Biochemist: The target is a thioesterase domain-containing protein from Roseivirga: MSLEHYRNLENMFHAAPIQKILSGAEMKVSEGKATYKLAIKQDYFHAAEAMHGAIYFKMLDDAAYFAAASMESTYFLLTKTYNIEFIRPVLIDQLIAVGEIISVEENRFLSKSSIQNSARKVVATGEGIFVRSKKLLANQGGYLPLI

The starting minibinder is: GRAEVKRLDRQYSQVSVEIFKLFKEHEPLDKIEAALAAAGISPSSPLGKAVSAIEAAKIAEYDRLDARDTELKKQLYAAMAAFAASGDDDDDDQ

Computed backbone of the complex, before any changes:
Amino acid sequence: MSLEHYRNLENMFHAAPIQKILSGAEMKVSEGKATYKLAIKQDYFHAAEAMHGAIYFKMLDDAAYFAAASMESTYFLLTKTYNIEFIRPVLIDQLIAVGEIISVEENRFLSKSSIQNSARKVVATGEGIFVRSKKLLANQGGYLPLI
Amino acid sequence: GRAEVKRLDRQYSQVSVEIFKLFKEHEPLDKIEAALAAAGISPSSPLGKAVSAIEAAKIAEYDRLDARDTELKKQLYAAMAAFAASGDDDDDDQ
């Protein structure tokens, strides 16, 4: 996979409108891998004052998604399924999600991901299946050739 | 030029390999700490202190890798911007 592809994927991540809500997020993509950093704010809490499950999913899904997307330079991928295990609650903290490709198959991509807190405790894990959409990466906002 | 961008990108990608290796090493320690707590073994015991010391060393190692990663990202994106602005026409075979 070309060096431009990984940097273009990072640009696409940061340009996505959702990132204005989850501001300060940082995505790094390399071959078959992704790292997603996020500082957790009180705005992300549910009524019982801990991080909402949706934020766990966002971090787990995108980390696994971009690991899979690193293996596909033509089509925009979609999450088909994702299974999550919630392990620890999260309060105000710095989280790191890591995603890794498991297999690249003809009709799908299988990836796993996990989130660690600042004490390096695993707070959630999961795995997902991703599939090609009809949309070309080249047409998506933020995905631009560097050269 | 393009050769400098390729060099920095390889170094930047290599830090990911090191970070992922470190993350996989943390998973067993987390389970060990949970098992010690379940067994009532004090964090201040010799065994508890040994596990804590290994954990602290791995956290320090991550912090060092993260700092290097941040610096390489800065250098890489500056090199990419300079290459795009210069209009240099380098062959990507090298």
């Amino acid at each position: 996979m070309s060096l431009e592809h990984y940097r273009n994927l990072e640009n696409m991540f940061h340009a996505a409108p959702i990132q204005k809500i989850l501001s300060g997020a940082e995505m790094k993509v390399s071959e078959g891998k992704a790292t997603y950093k996020l500082a957790i704010k009180q705005d992300y809490f549910h009524a019982a004052e801990a991080m909402h499950g949706a934020i766990y999913f966002k971090m787990l899904d995108d980390a696994a998604y971009f690991a899979a997307a690193s293996m596909e330079s033509t089509y925009f991928l979609l999450t088909k399924t994702y299974n999550i295990e919630f392990i620890r609650p999260v309060l105000i903290d710095q989280l790191i999600a890591v995603g890794e490709i498991i297999s690249v198959e003809e009709n799908r991509f299988l990836s796993k991901s996990s989130i660690q807190n600042s004490a390096r405790k695993v707070v959630a894990t999961g795995e997902g299946i991703f599939v090609r959409s009809k949309k070309l990466l080249a047409n998506q906002g933020g995905y631009l050739p560097l050269i | 030029g393009r050769a400098e961008v390729k060099r920095l990108d390889r170094q930047y990608s290599q830090v990911s390999v090191e970070i992922f290796k470190l993350f996989k090493e943390h998973e067993p320690l987390d389970k060990i700490e949970a098992a010690l707590a379940a067994a009532g073994i004090s964090p201040s015991s010799p065994l508890g202190k040994a596990v804590s010391a290994i954990e602290a060393a791995k956290i320090a190692e991550y912090d060092r890798l993260d700092a290097r990663d941040t610096e390489l990202k800065k250098q890489l994106y500056a090199a990419m911007a300079a290459f795009a602005a210069s209009g240099d026409d380098d062959d990507d075979d090298q």

Structural biologist: Every structure and binding effect described here is a computational prediction, not a measurement.

Biochemist: Is the design with V15→D, F23→H and Y62→I worth pursuing for binding?

Structural biologist: No, it is predicted to bind worse than the start, our baseline. On the binder's first helix, H23 still meets target I96 and V98 and adds hydrogen bonds to Q116, while D15 has no steady partner. On the second, Y62 lay against target I96 and R120, but isoleucine only grazes R120. That lost coverage may contribute.

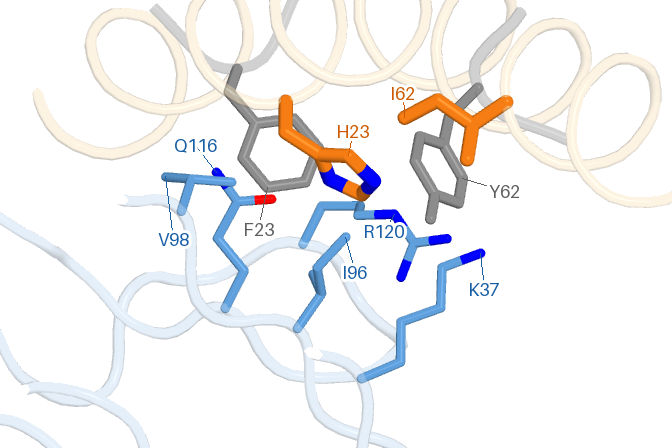
F23→H and Y62→I near target I96, V98, Q116 and R120, with old side chains gray, new ones orange and target residues blue. Here and below, any dashes link polar atoms that lie close in one sampled model; the text counts only contacts that most of the models share.

Biochemist: Do K24→L and K73→F leave affinity intact?

Structural biologist: No, predicted affinity drops sharply, and the binder cannot be placed reliably. K24 formed a salt bridge with target E100, which leucine cannot make, whereas K73 only brushed target E26. The charge pair is the likelier loss, though neither substitution appears alone.

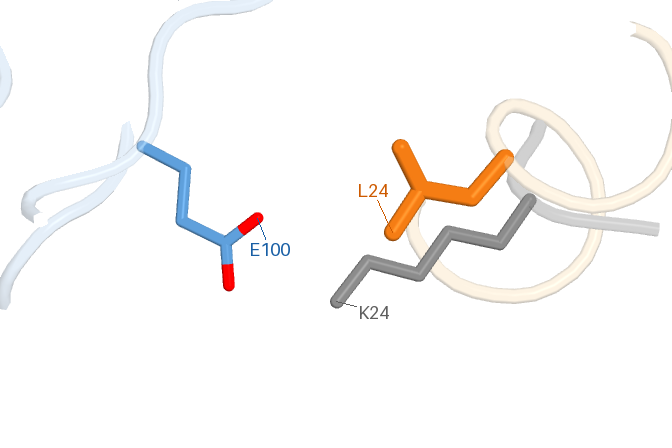
K24→L beside target E100.

Biochemist: What's the binding outcome of K6→R, F23→H and D66→E?

Structural biologist: A predicted reduction. R6 sits closer against target L3, E66 keeps the salt bridge to target K37, and H23 retains its neighbours while hydrogen bonding to target Q116. These contacts don't explain the decline, although histidine may suit the greasy target pair I96 and V98 less well than phenylalanine.

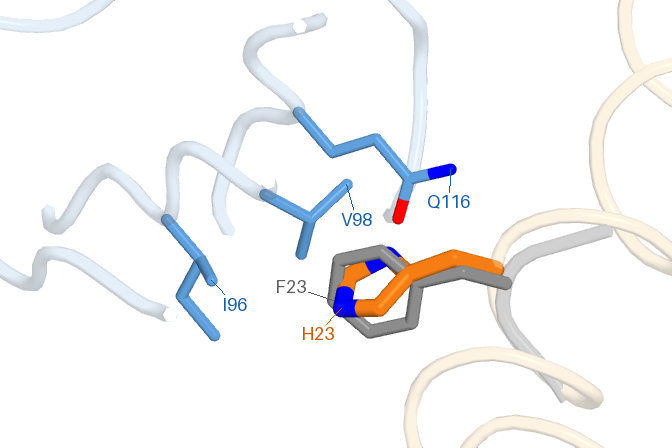
F23→H with target I96, V98 and Q116.

Biochemist: Is the S16→H and V17→P variant worth pursuing?

Structural biologist: Yes, it is predicted to bind better, and becomes the baseline. Serine offered one hydrogen bond to target K28. Histidine spreads across the target strands at K28 to S30 and K33 to T35, hydrogen bonding to S30 and T35. A flat, polar ring seems suited to those hydroxyl groups. P17 only skims target S30, so its share is unclear.

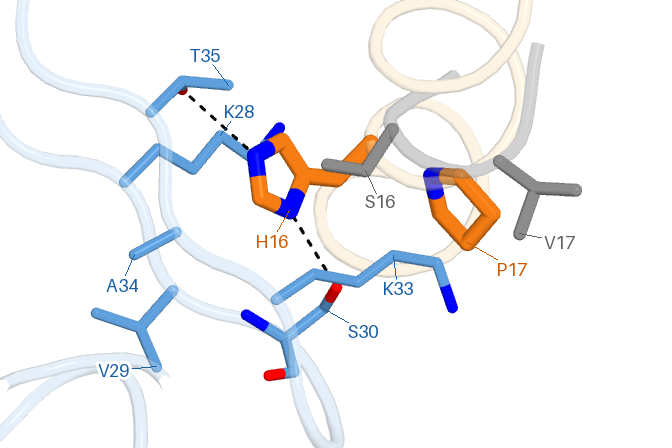
S16→H and V17→P near target K28, S30, K33 and T35.

Biochemist: Does affinity survive Y12→Q, E27→M and L76→V?

Structural biologist: No, it falls steeply in the prediction, with no trustworthy binding arrangement. Y12 rested against target R7 and K28 and hydrogen bonded to K28 through the backbone. E27 hydrogen bonded to target S114, and L76 was peripheral. Aromatic rings lie well along arginine and lysine side chains, so losing the tyrosine is one plausible cause.

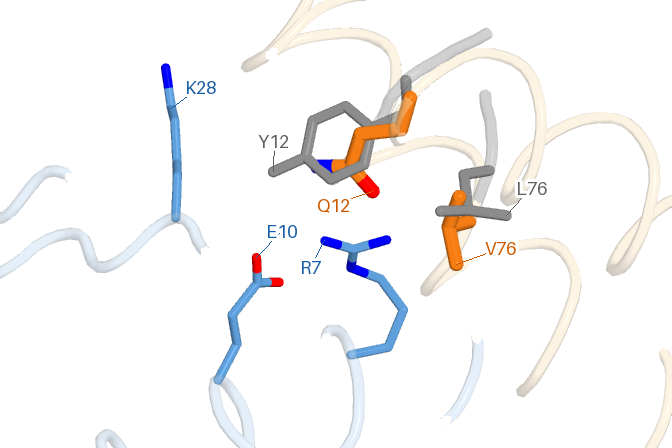
Y12→Q and L76→V near target R7, E10 and K28.

Biochemist: What comes of H16→A with Y77→M?

Structural biologist: A large reduction in predicted binding. Alanine hardly reaches target K28 and S30, and the histidine's hydrogen bonds disappear. M77 gives up only faint contacts with target R7, E10 and N11, so the vacancy at binder position 16 probably matters more.

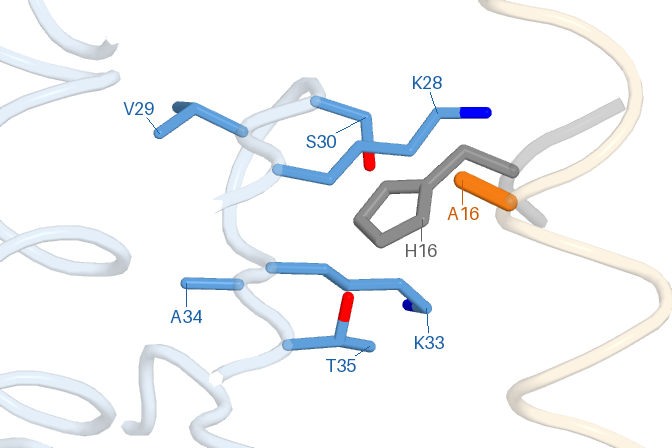
H16→A opposite target K28, S30 and T35.

Biochemist: Is V15→T with H16→Y worth following up?

Structural biologist: No, it is expected to bind far worse. T15 gains a hydrogen bond to target K28. Y16 covers much of the same surface and hydrogen bonds to target A34 and T35, but loses V29 and the bonds to S30. Ring size and the placement of polar atoms may matter more than simply having a ring.

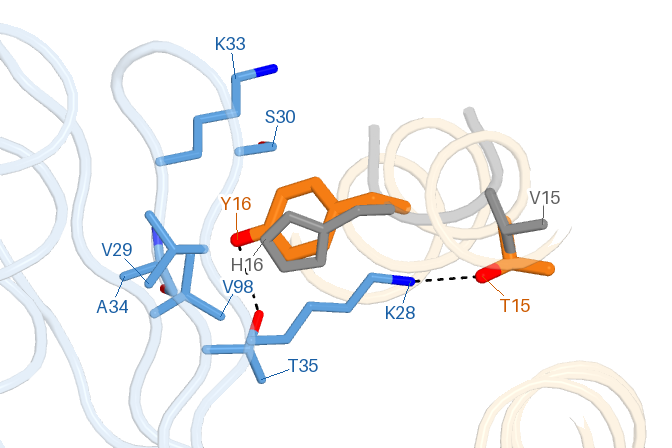
H16→Y and V15→T near target K28, S30, A34 and T35.

Biochemist: Do Y12→R, F20→M and I59→M preserve affinity?

Structural biologist: No, computed affinity drops a long way. R12 makes a salt bridge with target E10, but abandons K28 and brings positive charge close to target R7. M20 keeps target K33 and V98, exchanging G99 and E100 for T35, and M59 still meets target R120. Repulsion at position 12 could outweigh the new bridge.

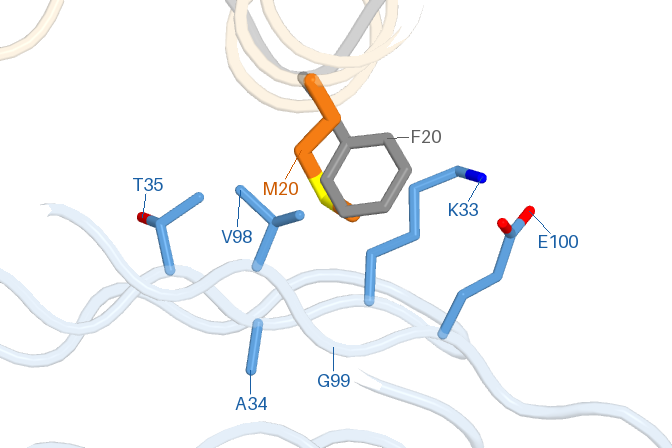
F20→M among target K33, T35, V98 and E100.

Biochemist: What's the binding outcome of D9→H, E27→R and F83→E?

Structural biologist: The prediction is a reduction. H9 touches target L3, E4 and R7 but forfeits the salt bridge to R7. R27 loses the hydrogen bond to target S114, and E83 leaves target I147. Removing two acids facing a target surface rich in lysine and arginine may be costly, but blame can't be divided.

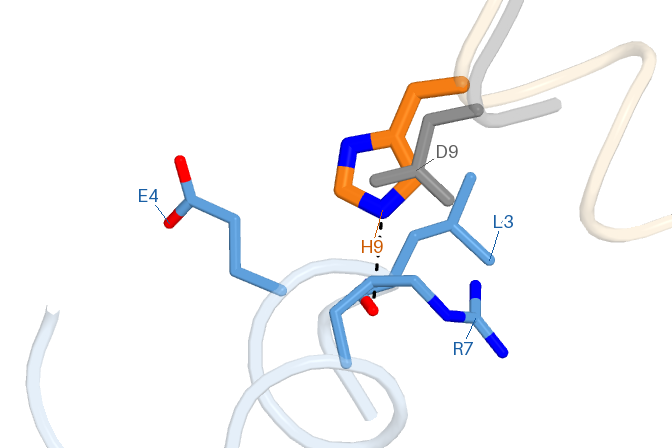
D9→H beside target L3, E4 and R7.

Biochemist: Is the design with H16→R and Y62→L worth pursuing?

Structural biologist: No, its predicted binding is far worse, and no dependable complex emerges. Arginine would put a long, positive side chain where histidine fitted near target K28 and K33. Leucine removes the ring that spanned target I96 and R120. Either could be responsible.

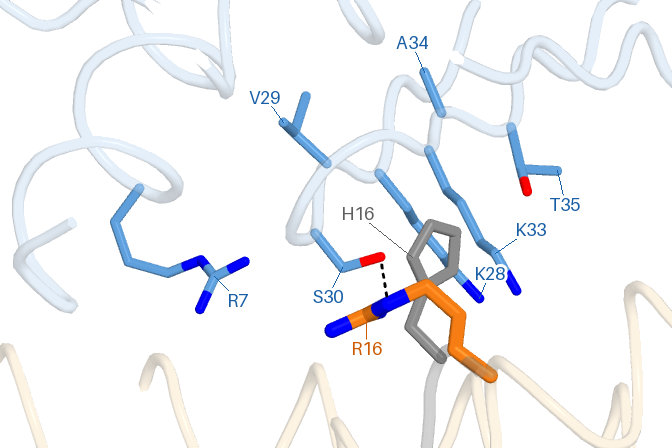
H16→R near target K28, S30, K33 and T35.

Biochemist: Do S13→N and H26→L leave affinity intact?

Structural biologist: Predicted affinity actually increases, and both carry into the baseline. N13 trades serine's hydrogen bond to target R7 for contact with target L3. L26 lies against target R120 just as histidine did. Leucine may suit the hydrocarbon stem of that arginine, but the contacts offer no clear explanation.

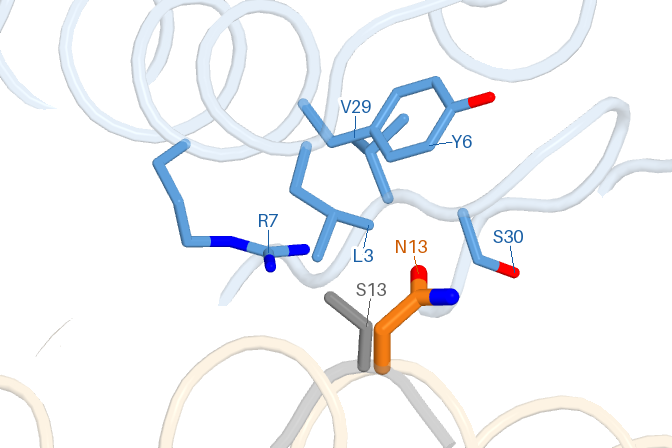
S13→N near target L3, Y6 and R7.

Biochemist: What happens to binding with F20→V, E33→Q and L36→Y?

Structural biologist: A predicted improvement, so all three join the baseline. Valine keeps target K33, V98 and E100, losing only G99. Nearby, binder P17 settles against target K33, and binder K24 forms a salt bridge with E100, so a smaller side chain may let the helix seat better. Q33 replaces a salt bridge to target K121 with a hydrogen bond, and Y36 has no lasting target contact. None can be credited alone.

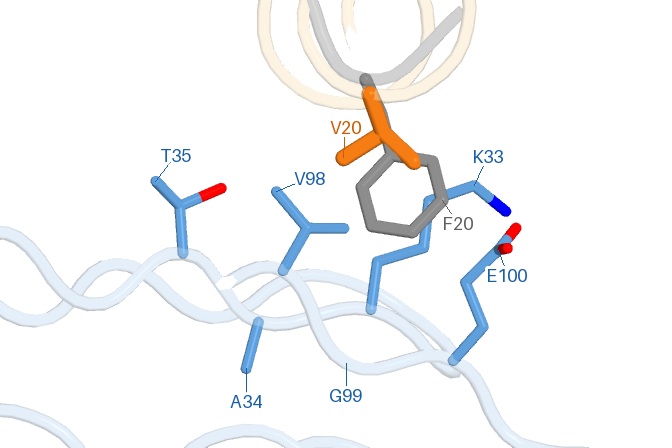
F20→V among target K33, V98, G99 and E100.

Biochemist: Is the A34→V and F83→Y variant worth pursuing?

Structural biologist: Not for binding, which is predicted to be about the same, so the baseline stays. Binder V34 gains only a glancing touch on target R88, and neither ring at binder position 83 holds a steady contact.

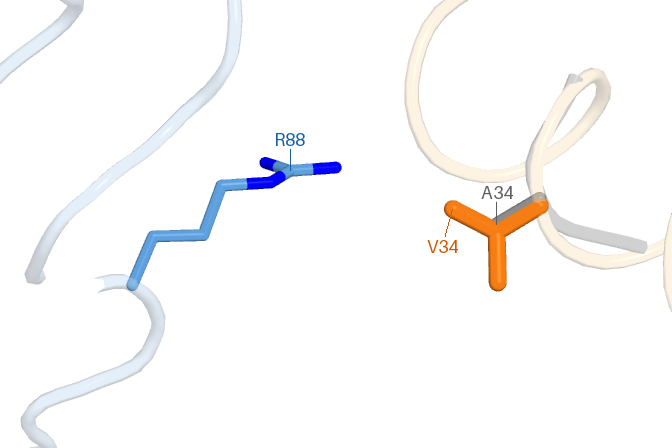
A34→V near target R88.

Biochemist: Do E27→M and D89→S keep affinity intact?

Structural biologist: Yes, modelled affinity is essentially intact, and the baseline stands. Methionine gives up hydrogen bonds to target S114 and Q116 but lies against S114 and V122, perhaps compensating. Binder position 89, in a loop, has no steady partner either way. This suggests E27→M was not the main problem when it accompanied Y12→Q and L76→V.

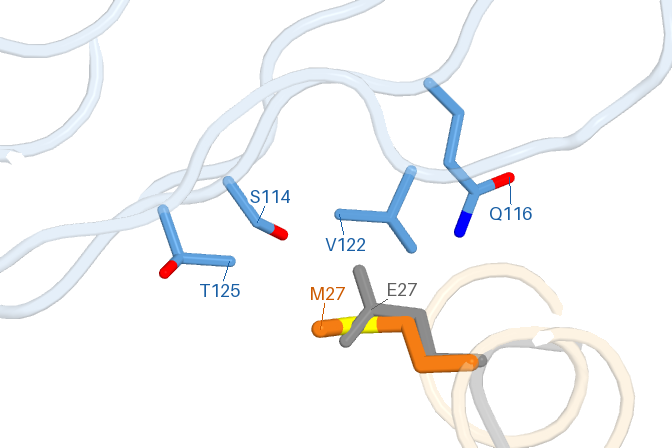
E27→M with target S114, Q116 and V122.

Biochemist: What's the binding outcome of Y12→E and H16→L?

Structural biologist: A reduction, as modelled. E12 loses the tyrosine's hold on target R7 and K28 and sits near the like charge of target E10. L16 still covers target K28 to S30 and T35, but its side chain cannot hydrogen bond. Either charge at position 12 finds an unfriendly neighbour, which may be why a neutral ring suits it.

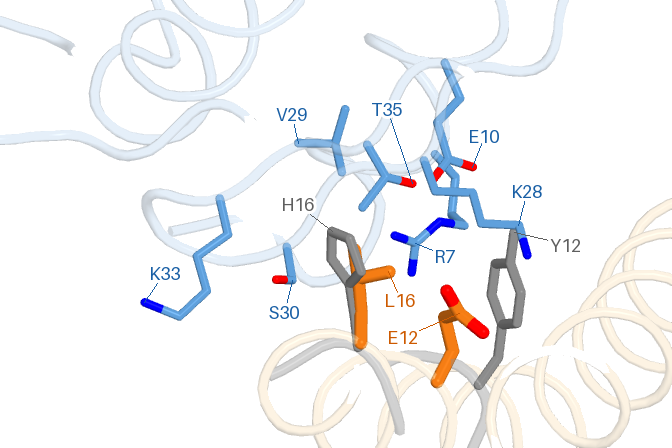
H16→L and Y12→E near target R7, E10, K28, S30 and T35.

Biochemist: Is E25→Q with F83→Y worth taking further?

Structural biologist: Not for binding, since the prediction is roughly unchanged, and neither is kept. Binder position 25 has no consistent target contact before or after. Y83 reaches target I147 here, with no apparent benefit.

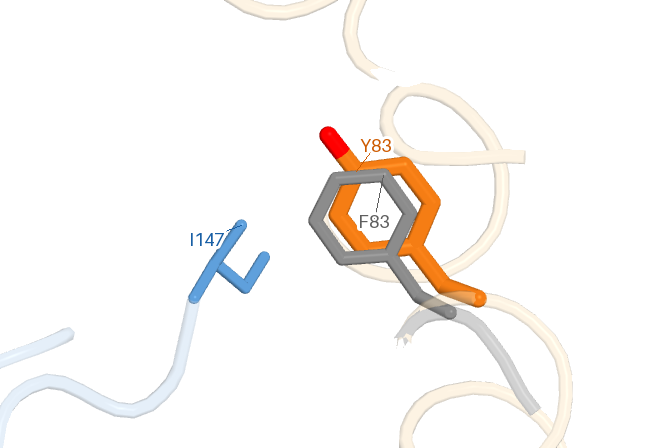
F83→Y beside target I147.

Biochemist: Does affinity hold with P17→V and E27→L?

Structural biologist: No, predicted affinity drops. Valine only brushes target K33, where proline sat snugly. L27 touches target Q116 and V122 but loses the hydrogen bonds to S114 and Q116. Methionine lost those without evident cost, so the cause may be leucine's branched shape or the missing proline.

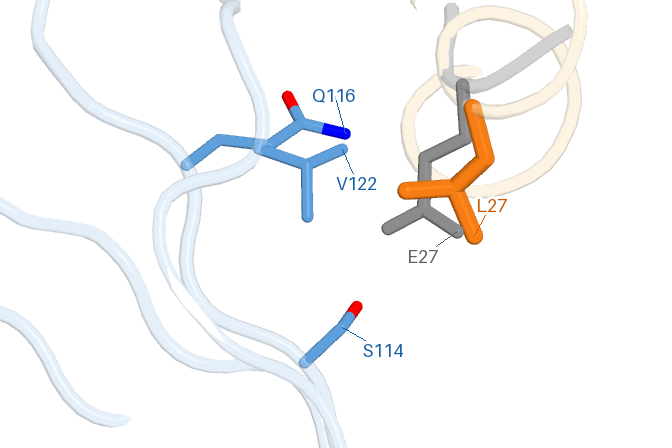
E27→L with target S114, Q116 and V122.

Biochemist: What results from H16→S and V20→F?

Structural biologist: A predicted reduction from restoring these two starting residues. Serine hydrogen bonds to target K28 and S30 but lacks histidine's broad coverage. Phenylalanine gains target A34 and loses E100, while binder P17 and K24 lose close contact with target K33 and E100 respectively. That fits the idea that bulk at position 20 holds its neighbours off, though the two effects are not separated.

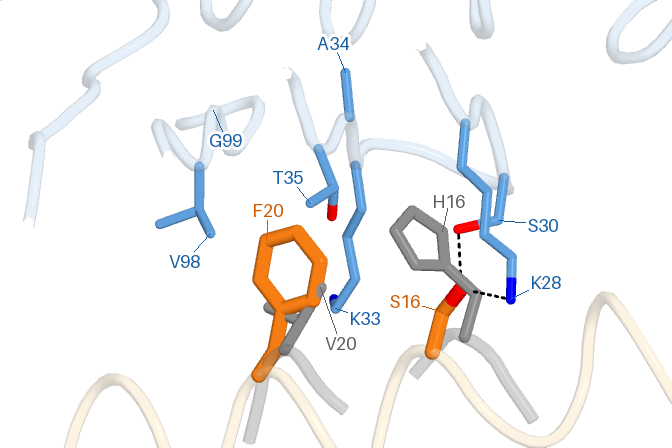
H16→S and V20→F near target K28, S30, K33, T35 and V98.

Biochemist: Which design is best overall?

Structural biologist: The one carrying S13→N, S16→H, V17→P, F20→V, H26→L, E33→Q and L36→Y. It is predicted to bind far better than the start, with a confidently modelled interface.

Its sequence is: GRAEVKRLDRQYNQVHPEIVKLFKELEPLDKIQAAYAAAGISPSSPLGKAVSAIEAAKIAEYDRLDARDTELKKQLYAAMAAFAASGDDDDDDQ

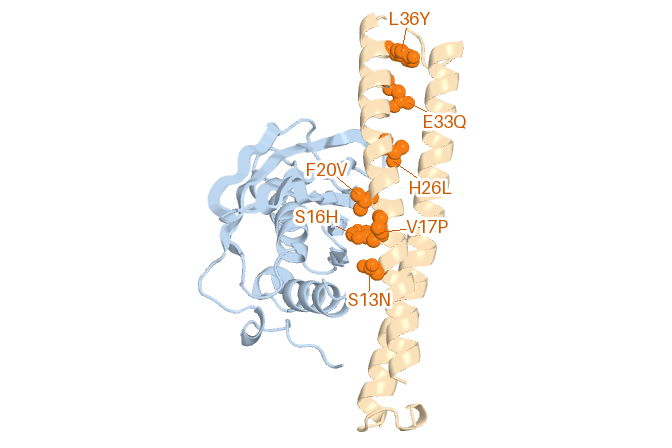
The whole final complex, with the target pale blue, the binder pale orange and side chains that differ from the start as orange spheres.

Biochemist: What does this target want from a binder?

Structural biologist: The predictions favor a helix laid across the target's strands, with histidine at binder position 16 hydrogen bonding to target S30 and T35. Around it, they favor tyrosine at 12 against target R7 and K28, proline at 17 beside K33, a compact hydrophobic residue at 20 over V98, and phenylalanine at 23 on I96 and V98. Binder L26, I59 and Y62 surround target R120.

The best design also pairs opposite charges: binder D9 with target R7, K24 with E100, D30 with R88, E55 with K121, D66 with K37 and D69 with K28. Position 27 appears to accept glutamate or methionine, while the substitutions at 25, 34 and 89 and tyrosine at 83 seem to matter little.

The predictions argue against replacing H16, putting a charge or glutamine at 12, using histidine at 23, removing the ring at 62 or dropping the charges at 9 and 24. All these substitutions came in combinations, so the recurring patterns at 12 and 16 deserve the most weight.